Antibody Fv variants against phosphocarrier protein NPr

The target was phosphocarrier protein NPr: MTPEALDSPDETGPRRSATIANRRGLHARAAAKFVKLAATFDAQVIVGHRGTEVSGLSIMGLMMLAAAPGCCIDLRASGNQAEAVLDALCDLIDRKFDED

The starting Fv, numbered sequentially along its heavy (H:) and light (L:) chains, was: VH: QVQLVQSGAEVKKPGSSVKVSCKASGGNVDLDFLSWVRQAPGQGLEYLGEVLFVDGKPNYNKKFKGRVTITADKSTSTAYMELSSLRSEDTAVYYCARLYYSISRGQFDGLYWGQGTMVTVSS VL: DVVMTQSPLSLPVTLGQPASISCRSSQSLVGREKYAAYNWFQQRPGQSPRRLIYKTSNRDSGVPDRFSGSGSGTDFTLKISRVEAEDVGVYYCMQEDIYSATFGQGTKLEIK

Backbone model:
């Protein structure tokens, strides 16, 4: 698994915007589920919020984004399953991380 | 030095329930998922469900939802699996497995198994 | 429900020779499940299972490089380039997503 740098030149992959809807936001459980799901795909994921980007494989990074309910986060991906991972992650977010 | 130690073998009657424990040592458990898998004698592996330690919230294989309860106590680093309304086909070795999250590496970094717990359901 | 079918179910192999185990998923996954992860496990006699391969082709930590995984769509393969005595056991493929996991029925590898 290759971590992606914040200045990655890989800007051509698919992107999504998703609204955090679960009551507790991107807290430890939500971040752990996000990372576990993302890690099952042959793809790299970068998550952005308020000008900060983190690896979609870093639980601690995701929590540090401090995305609260109502916030939009930006997802971008690269790799063989880039579209599929974004579809799955947006669905998880839309399901409120299976909480609430 | 990650280690999972499960509770001892149990013999149960049909209609009763069993609760198996799995104590984790080595590293912090908070961001780990702990899964339960069973294996009937001479048979293959079957997934029951999992729990995330930090909040104790489970996710179940729908085949077992309603009969299985999976819980976690992060203060003792111990997960539990309880199976109710036991039948003879529930006779199996029950394994726990820990998906370890490495804070230093920033990723999940290994899958570790308990020694197994034999549960025998007989009249 | 997903069914994972392994072939062969019994695999006698001469020491030092290659071995190959196939696994097929009963369903082409649609939407977000289309790309569920595919894993391989080894269970030596009398021991707990051990993950060998995750995400189709990635070796888990400590797994020798004689083990390799490949596949796409619904068809997946575990290969052992040169079978050693310690490789005796039962091998399981598994399909997982965030909701659940399903194992194949197992392939018993024996030295003949």
């Amino acid at each position: 698994m290759t971590p992606e740098a914040l200045d990655s030149p890989d800007e051509t992959g698919p992107r999504r915007s998703a609204t955090i809807a679960n009551r507790r936001g991107l807290h430890a459980r939500a971040a752990a589920k996000f990372v576990k799901l993302a890690a099952t795909f042959d793809a790299q994921v970068i998550v952005g919020h308020r000008g900060t980007e983190v690896s979609g494989l870093s639980i601690m990074g995701l929590m540090m984004l401090a995305a609260a309910p109502g916030c939009c986060i930006d997802l971008r991906a690269s790799g063989n399953q880039a579209e599929a991972v974004l579809d799955a992650l947006c669905d998880l977010i839309d399901r409120k991380f299976d909480e609430d | 030095q990650v280690q999972l130690v499960q509770s001892g073998a149990e013999v149960k009657k049909p209609g009763s329930s069993v609760k198996v424990s799995c104590k984790a040592s080595g590293g912090n458990v908070d961001l780990d998922f702990l899964s339960w898998v069973r294996q009937a004698p001479g048979q293959g592996l079957e997934y029951l469900g999992e729990v995330l330690f930090v909040d104790g919230k489970p996710n179940y294989n729908k085949k077992f939802k309603g009969r299985v309860t999976i819980t976690a106590d992060k203060s003792t680093s111990t997960a539990y699996m309880e199976l109710s309304s036991l039948r003879s086909e529930d006779t199996a070795v029950y394994y726990c497995a820990r998906l370890y999250y490495s804070i230093s590496r920033g990723q999940f970094d290994g899958l570790y198994w308990g020694q197994g717990t034999m549960v025998t359901v007989s009249s | 429900d997903v069914v994972m079918t392994q072939s062969p179910l019994s695999l006698p192999v001469t020491l030092g020779q290659p071995a190959s185990i196939s696994c097929r998923s009963s369903q082409s996954l649609v939407g977000r499940e289309k790309y569920a992860a595919y894993n391989w496990f080894q269970q030596r006699p009398g021991q707990s299972p051990r993950r060998l391969i995750y995400k189709t082709s990635n070796r888990d930590s400590g797994v020798p490089d004689r083990f390799s995984g490949s596949g796409s769509g619904t068809d997946f393969t575990l290969k052992i380039s040169r079978v050693e005595a310690e490789d005796v056991g039962v091998y399981y493929c598994m399909q997982e997503d965030i909701y659940s996991a399903t194992f194949g029925q197992g392939t018993k590898l024996e030295i003949k």

All structures and effects were computed, and none was measured by experiment.

The first step was H:Asp55→Ser/H:Tyr101→Ile. The aspartate had formed a salt bridge with NPr Arg29, while the tyrosine lay against NPr Ile59 and hydrogen-bonded to its backbone. Predicted binding suffered greatly. The variant could not be placed reliably, possibly because two anchors were removed together.

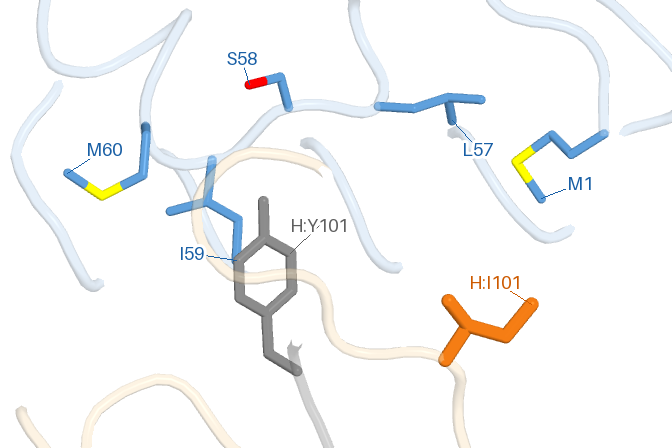
H:Tyr101→Ile overlaid on the earlier pose near NPr Ile59, with the old side chain gray, the new one orange and target residues blue. Only one of the repeated predictions is pictured each time, with dashes for its possible hydrogen bonds; only those that persist from model to model count as bonds in the text.

L:Ile98→Leu, at a residue touching NPr Leu37, yielded a binder predicted to grip more firmly, which became the running best. The leucine met NPr Lys33 and Lys36, with a backbone hydrogen bond to the latter. Neighboring L:Tyr99 traded its hydrogen bond to NPr Arg95 for contact with Lys33. Moving the side-chain branch away from the backbone probably helped the loop settle against these lysines.

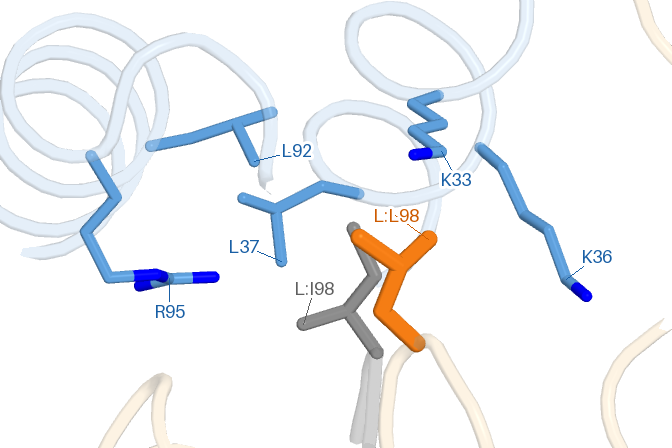
L:Ile98→Leu beside NPr Lys33, Lys36 and Leu37.

H:Phe33→Glu/L:Tyr99→His replaced rings that contacted NPr Ala32 and Lys36, and NPr Lys33 and Asp98, respectively. Computed binding went down sharply, and no dependable pose emerged. Burying a carboxylate near Ala32 may have been costly, as may losing the tyrosine's hydrogen bond to Asp98.

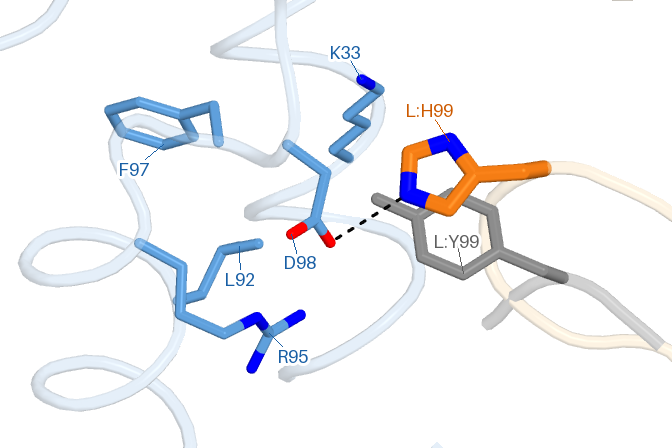
L:Tyr99→His near NPr Lys33 and Asp98.

H:Asp109→Thr/L:Ala37→Leu changed an aspartate without steady target contact and an alanine resting on NPr Thr40. The result was predicted to be an inferior binder. The threonine made no lasting contact, the leucine still met Thr40, and L:Lys55 lost its hydrogen bond to the NPr Phe41 backbone. Leucine may have been too bulky, or the aspartate may have supported its own loop.

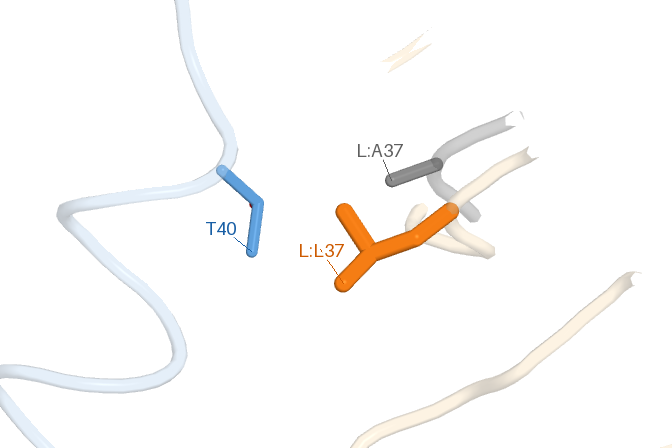
L:Ala37→Leu against NPr Thr40.

H:Leu52→Phe/L:Leu98→Val replaced one leucine lying on NPr Arg29 and Ala32 and another on NPr Lys33 and Lys36. Modelled binding weakened greatly. The phenylalanine took over contact with NPr Ala28 from H:Val54. The valine, β-branched like the original isoleucine, touched NPr Leu37 instead of the lysines, suggesting that the earlier gain had been undone, although either mutation could have contributed.

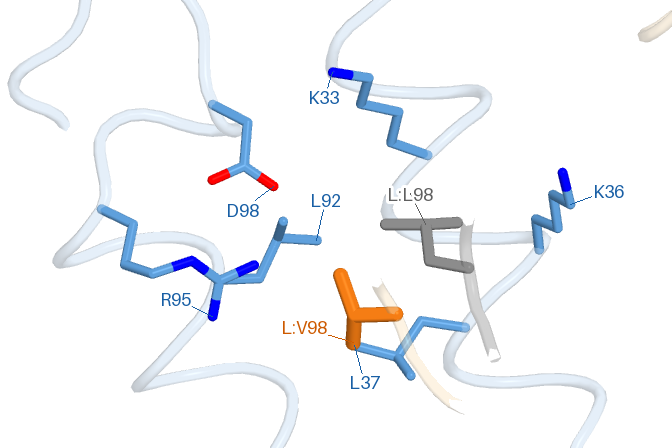
L:Leu98→Val near NPr Lys33, Lys36 and Leu37.

Next came H:Leu31→Phe/L:Ala37→Thr, where the leucine had touched NPr Ile59 and Met60, and the alanine NPr Thr40. Predicted binding improved greatly, and both mutations were carried forward. The phenylalanine kept both contacts and reached NPr Met63, plausibly covering this hydrophobic patch more fully, though its effect was not isolated. The threonine stayed on Thr40. The bond from L:Lys55 to NPr Phe41 was again lost, so it appeared dispensable.

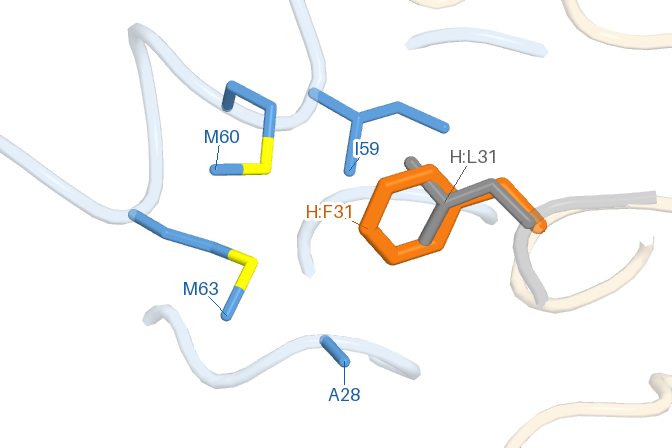
H:Leu31→Phe beside NPr Ile59, Met60 and Met63.

H:Phe108→Trp/L:Leu98→Tyr enlarged a phenylalanine on NPr Val35 and Lys36 and a leucine on NPr Lys33, Lys36 and Leu92. The predicted grip was far less firm than that of the running best. Tryptophan retained only Lys36, and tyrosine met only NPr Leu37, suggesting that the larger rings fitted poorly along this helix.

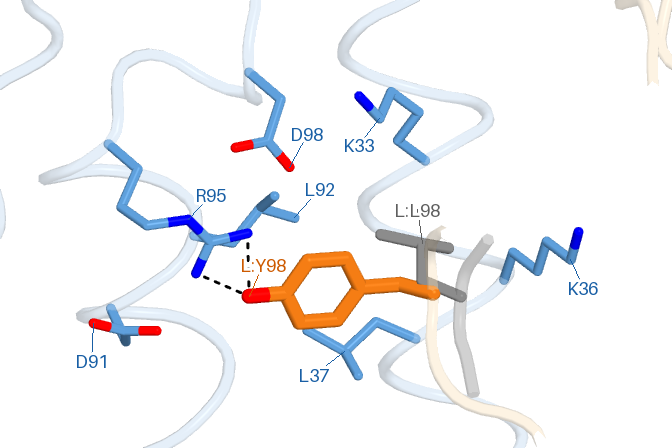
L:Leu98→Tyr near NPr Lys36, Leu37 and Leu92.

H:Gly106→Tyr added a side chain where glycine had only grazed NPr Leu57 and Ser58. Computed binding stayed about level, and the mutation was not kept. The tyrosine rested on Ser58 and H:Lys57 met NPr Arg29, but these contacts apparently added little.

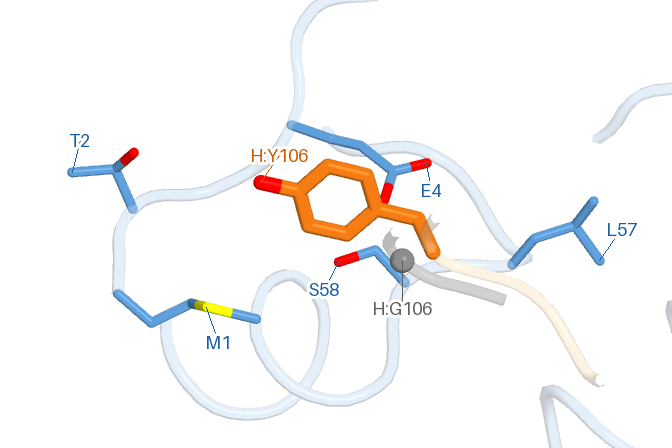
H:Gly106→Tyr near NPr Leu57 and Ser58.

L:Arg32→Tyr/L:Lys55→Trp replaced an arginine that brushed NPr Arg95 and a lysine that touched NPr Thr40 and bonded to the Ala39 backbone. The variant was modelled as a poorer binder. The tyrosine found no steady partner, whereas the tryptophan added NPr Phe41, Asp42 and a hydrogen bond to the Thr40 backbone. These broader contacts did not explain the decline.

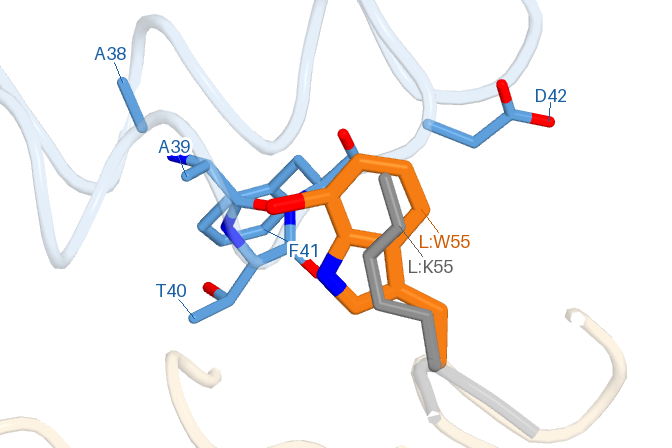
L:Lys55→Trp beside NPr Ala39, Thr40, Phe41 and Asp42.

H:Asp55→Glu/L:Lys55→Ile altered the salt-bridge partner of NPr Arg29 and the lysine bonded to NPr Ala39. Predicted binding weakened. The longer glutamate bridged to NPr Arg24 instead and hydrogen-bonded to His27, while H:Lys57 lay near the like-charged Arg29. Isoleucine kept contact with NPr Thr40 but lost the backbone bond. Either polar change could have been responsible.

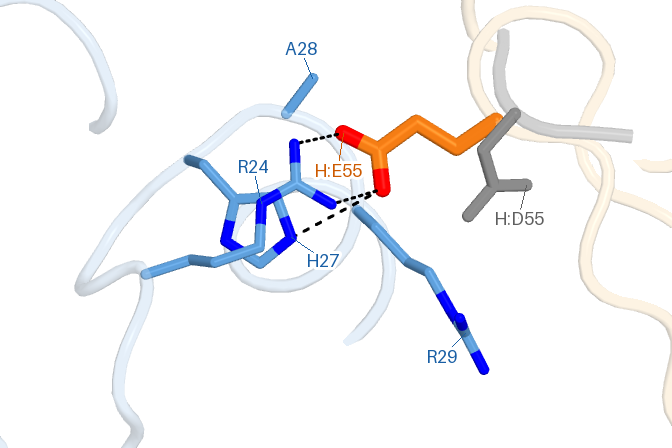
H:Asp55→Glu among NPr Arg24, His27 and Arg29.

H:Gly106→Glu/L:Asp97→Thr changed the glycine skimming NPr Leu57 and Ser58 and an aspartate with no stable target contact. Predicted binding improved, giving a new running best. The glutamate lay against Ser58. The threonine made no steady contact, but L:Lys34 gained a salt bridge to NPr Asp91, L:Tyr35 met the same residue, and L:Arg32 settled on NPr Arg95. Part of the benefit may therefore have come indirectly, through this light-chain loop.

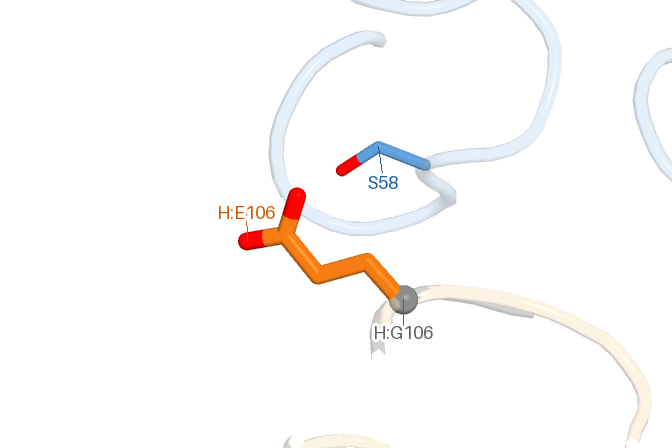
H:Gly106→Glu beside NPr Ser58.

H:Gln107→Tyr/L:Leu98→Tyr replaced a glutamine on NPr Leu57 and the leucine on NPr Lys33 and Lys36. This yielded a binder expected to hold far less firmly. H:Tyr107 scarcely reached Leu57, L:Tyr98 touched NPr Lys33, Leu37 and Leu92, and L:Arg32 replaced L:Lys34 in the bridge to NPr Asp91. Losing the leucine's contact with Lys36 was again a likely contributor.

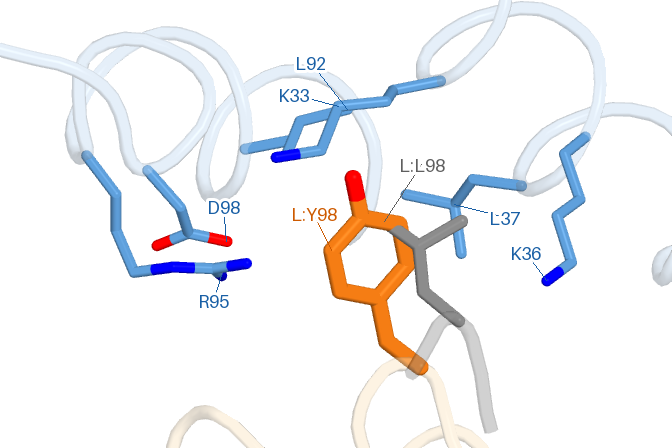
L:Leu98→Tyr among NPr Lys33, Lys36, Leu37 and Leu92.

In H:Glu106→Asn/H:Phe108→Val, the glutamate had touched NPr Ser58, and the phenylalanine NPr Val35 and Lys36. Computed binding went down. Asparagine preserved the Ser58 contact, but valine only grazed Val35, and H:Tyr101 lost a hydrogen bond to the NPr Leu57 backbone. Valine was probably too small to replace the ring.

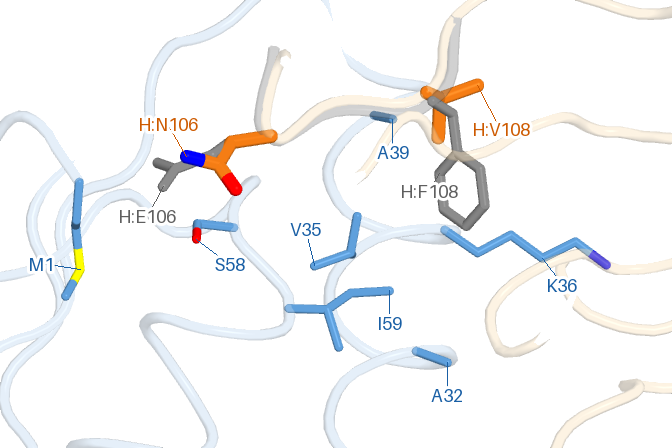
H:Glu106→Asn/H:Phe108→Val near NPr Val35, Lys36 and Ser58.

L:Arg32→Trp, at a residue now lying on NPr Arg95 and Asp98, gave a binder predicted to be roughly equivalent and was not retained. The tryptophan spread over NPr Leu37, Asp91, Leu92 and Arg95. The cost of covering charged groups may have offset the added packing.

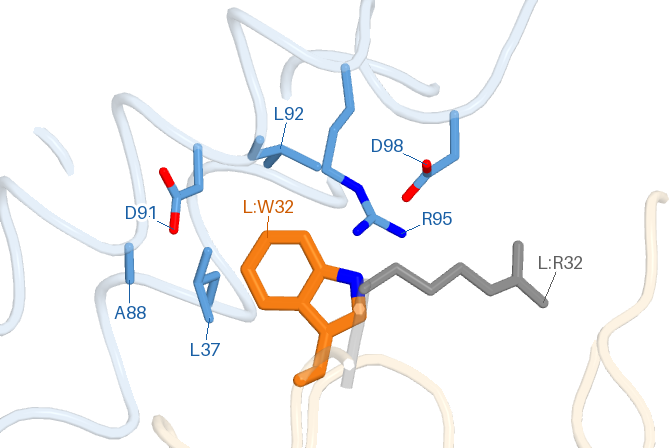
L:Arg32→Trp near NPr Leu37, Asp91, Leu92 and Arg95, with the old binder overlaid on the new pose.

With H:Gln107→Arg, which replaced the glutamine on NPr Leu57, modelled binding held about steady and the running best was unchanged. The arginine hardly met Leu57, while H:Glu106 gained a possibly compensating hydrogen bond to NPr Ser58.

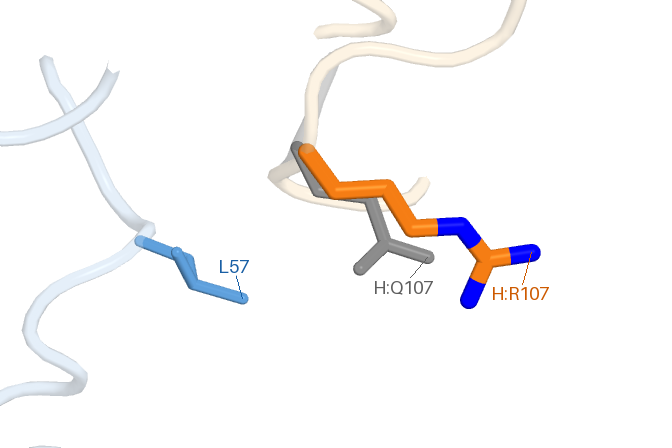
H:Gln107→Arg beside NPr Leu57.

The best design overall carried H:Leu31→Phe/H:Gly106→Glu/L:Ala37→Thr/L:Asp97→Thr/L:Ile98→Leu. It had a confidently modelled interface and was predicted to bind far better than the start. Its sequence was: VH: QVQLVQSGAEVKKPGSSVKVSCKASGGNVDFDFLSWVRQAPGQGLEYLGEVLFVDGKPNYNKKFKGRVTITADKSTSTAYMELSSLRSEDTAVYYCARLYYSISREQFDGLYWGQGTMVTVSS VL: DVVMTQSPLSLPVTLGQPASISCRSSQSLVGREKYATYNWFQQRPGQSPRRLIYKTSNRDSGVPDRFSGSGSGTDFTLKISRVEAEDVGVYYCMQETLYSATFGQGTKLEIK

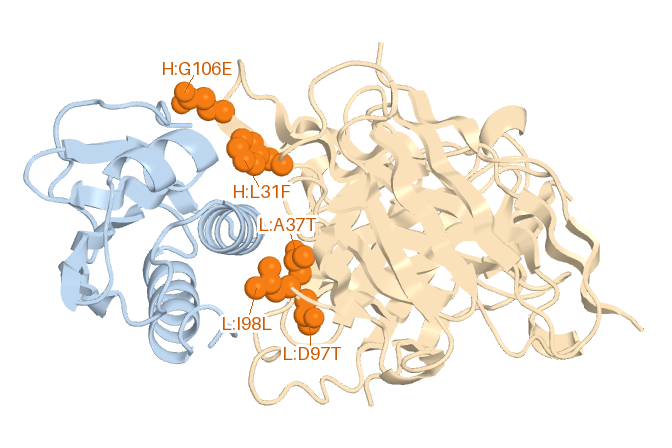
The final complex, with NPr pale blue, the binder pale orange and side chains that differ from the start as orange spheres.

The predictions favored a binder that surrounded NPr Lys36 with phenylalanines at H:33 and H:108, leucines at H:99 and L:98, and a salt bridge from H:Glu50. They also favored aromatic H:Phe31 on the target's Ile59, Met60 and Met63 patch, H:Tyr101 bonded to the adjacent backbone, and the short acid H:Asp55 opposite NPr Arg29. The best design placed a compact threonine at L:37 against NPr Thr40 and paired L:Lys34 with NPr Asp91. Positions H:106, H:107 and L:32 tolerated quite different side chains. Because most mutations came in pairs, individual penalties remained uncertain, but the predictions argued against β-branched or aromatic residues at L:98, resizing H:Phe108, removing the rings at H:33 and H:101, and replacing L:Lys55 with a hydrophobic residue.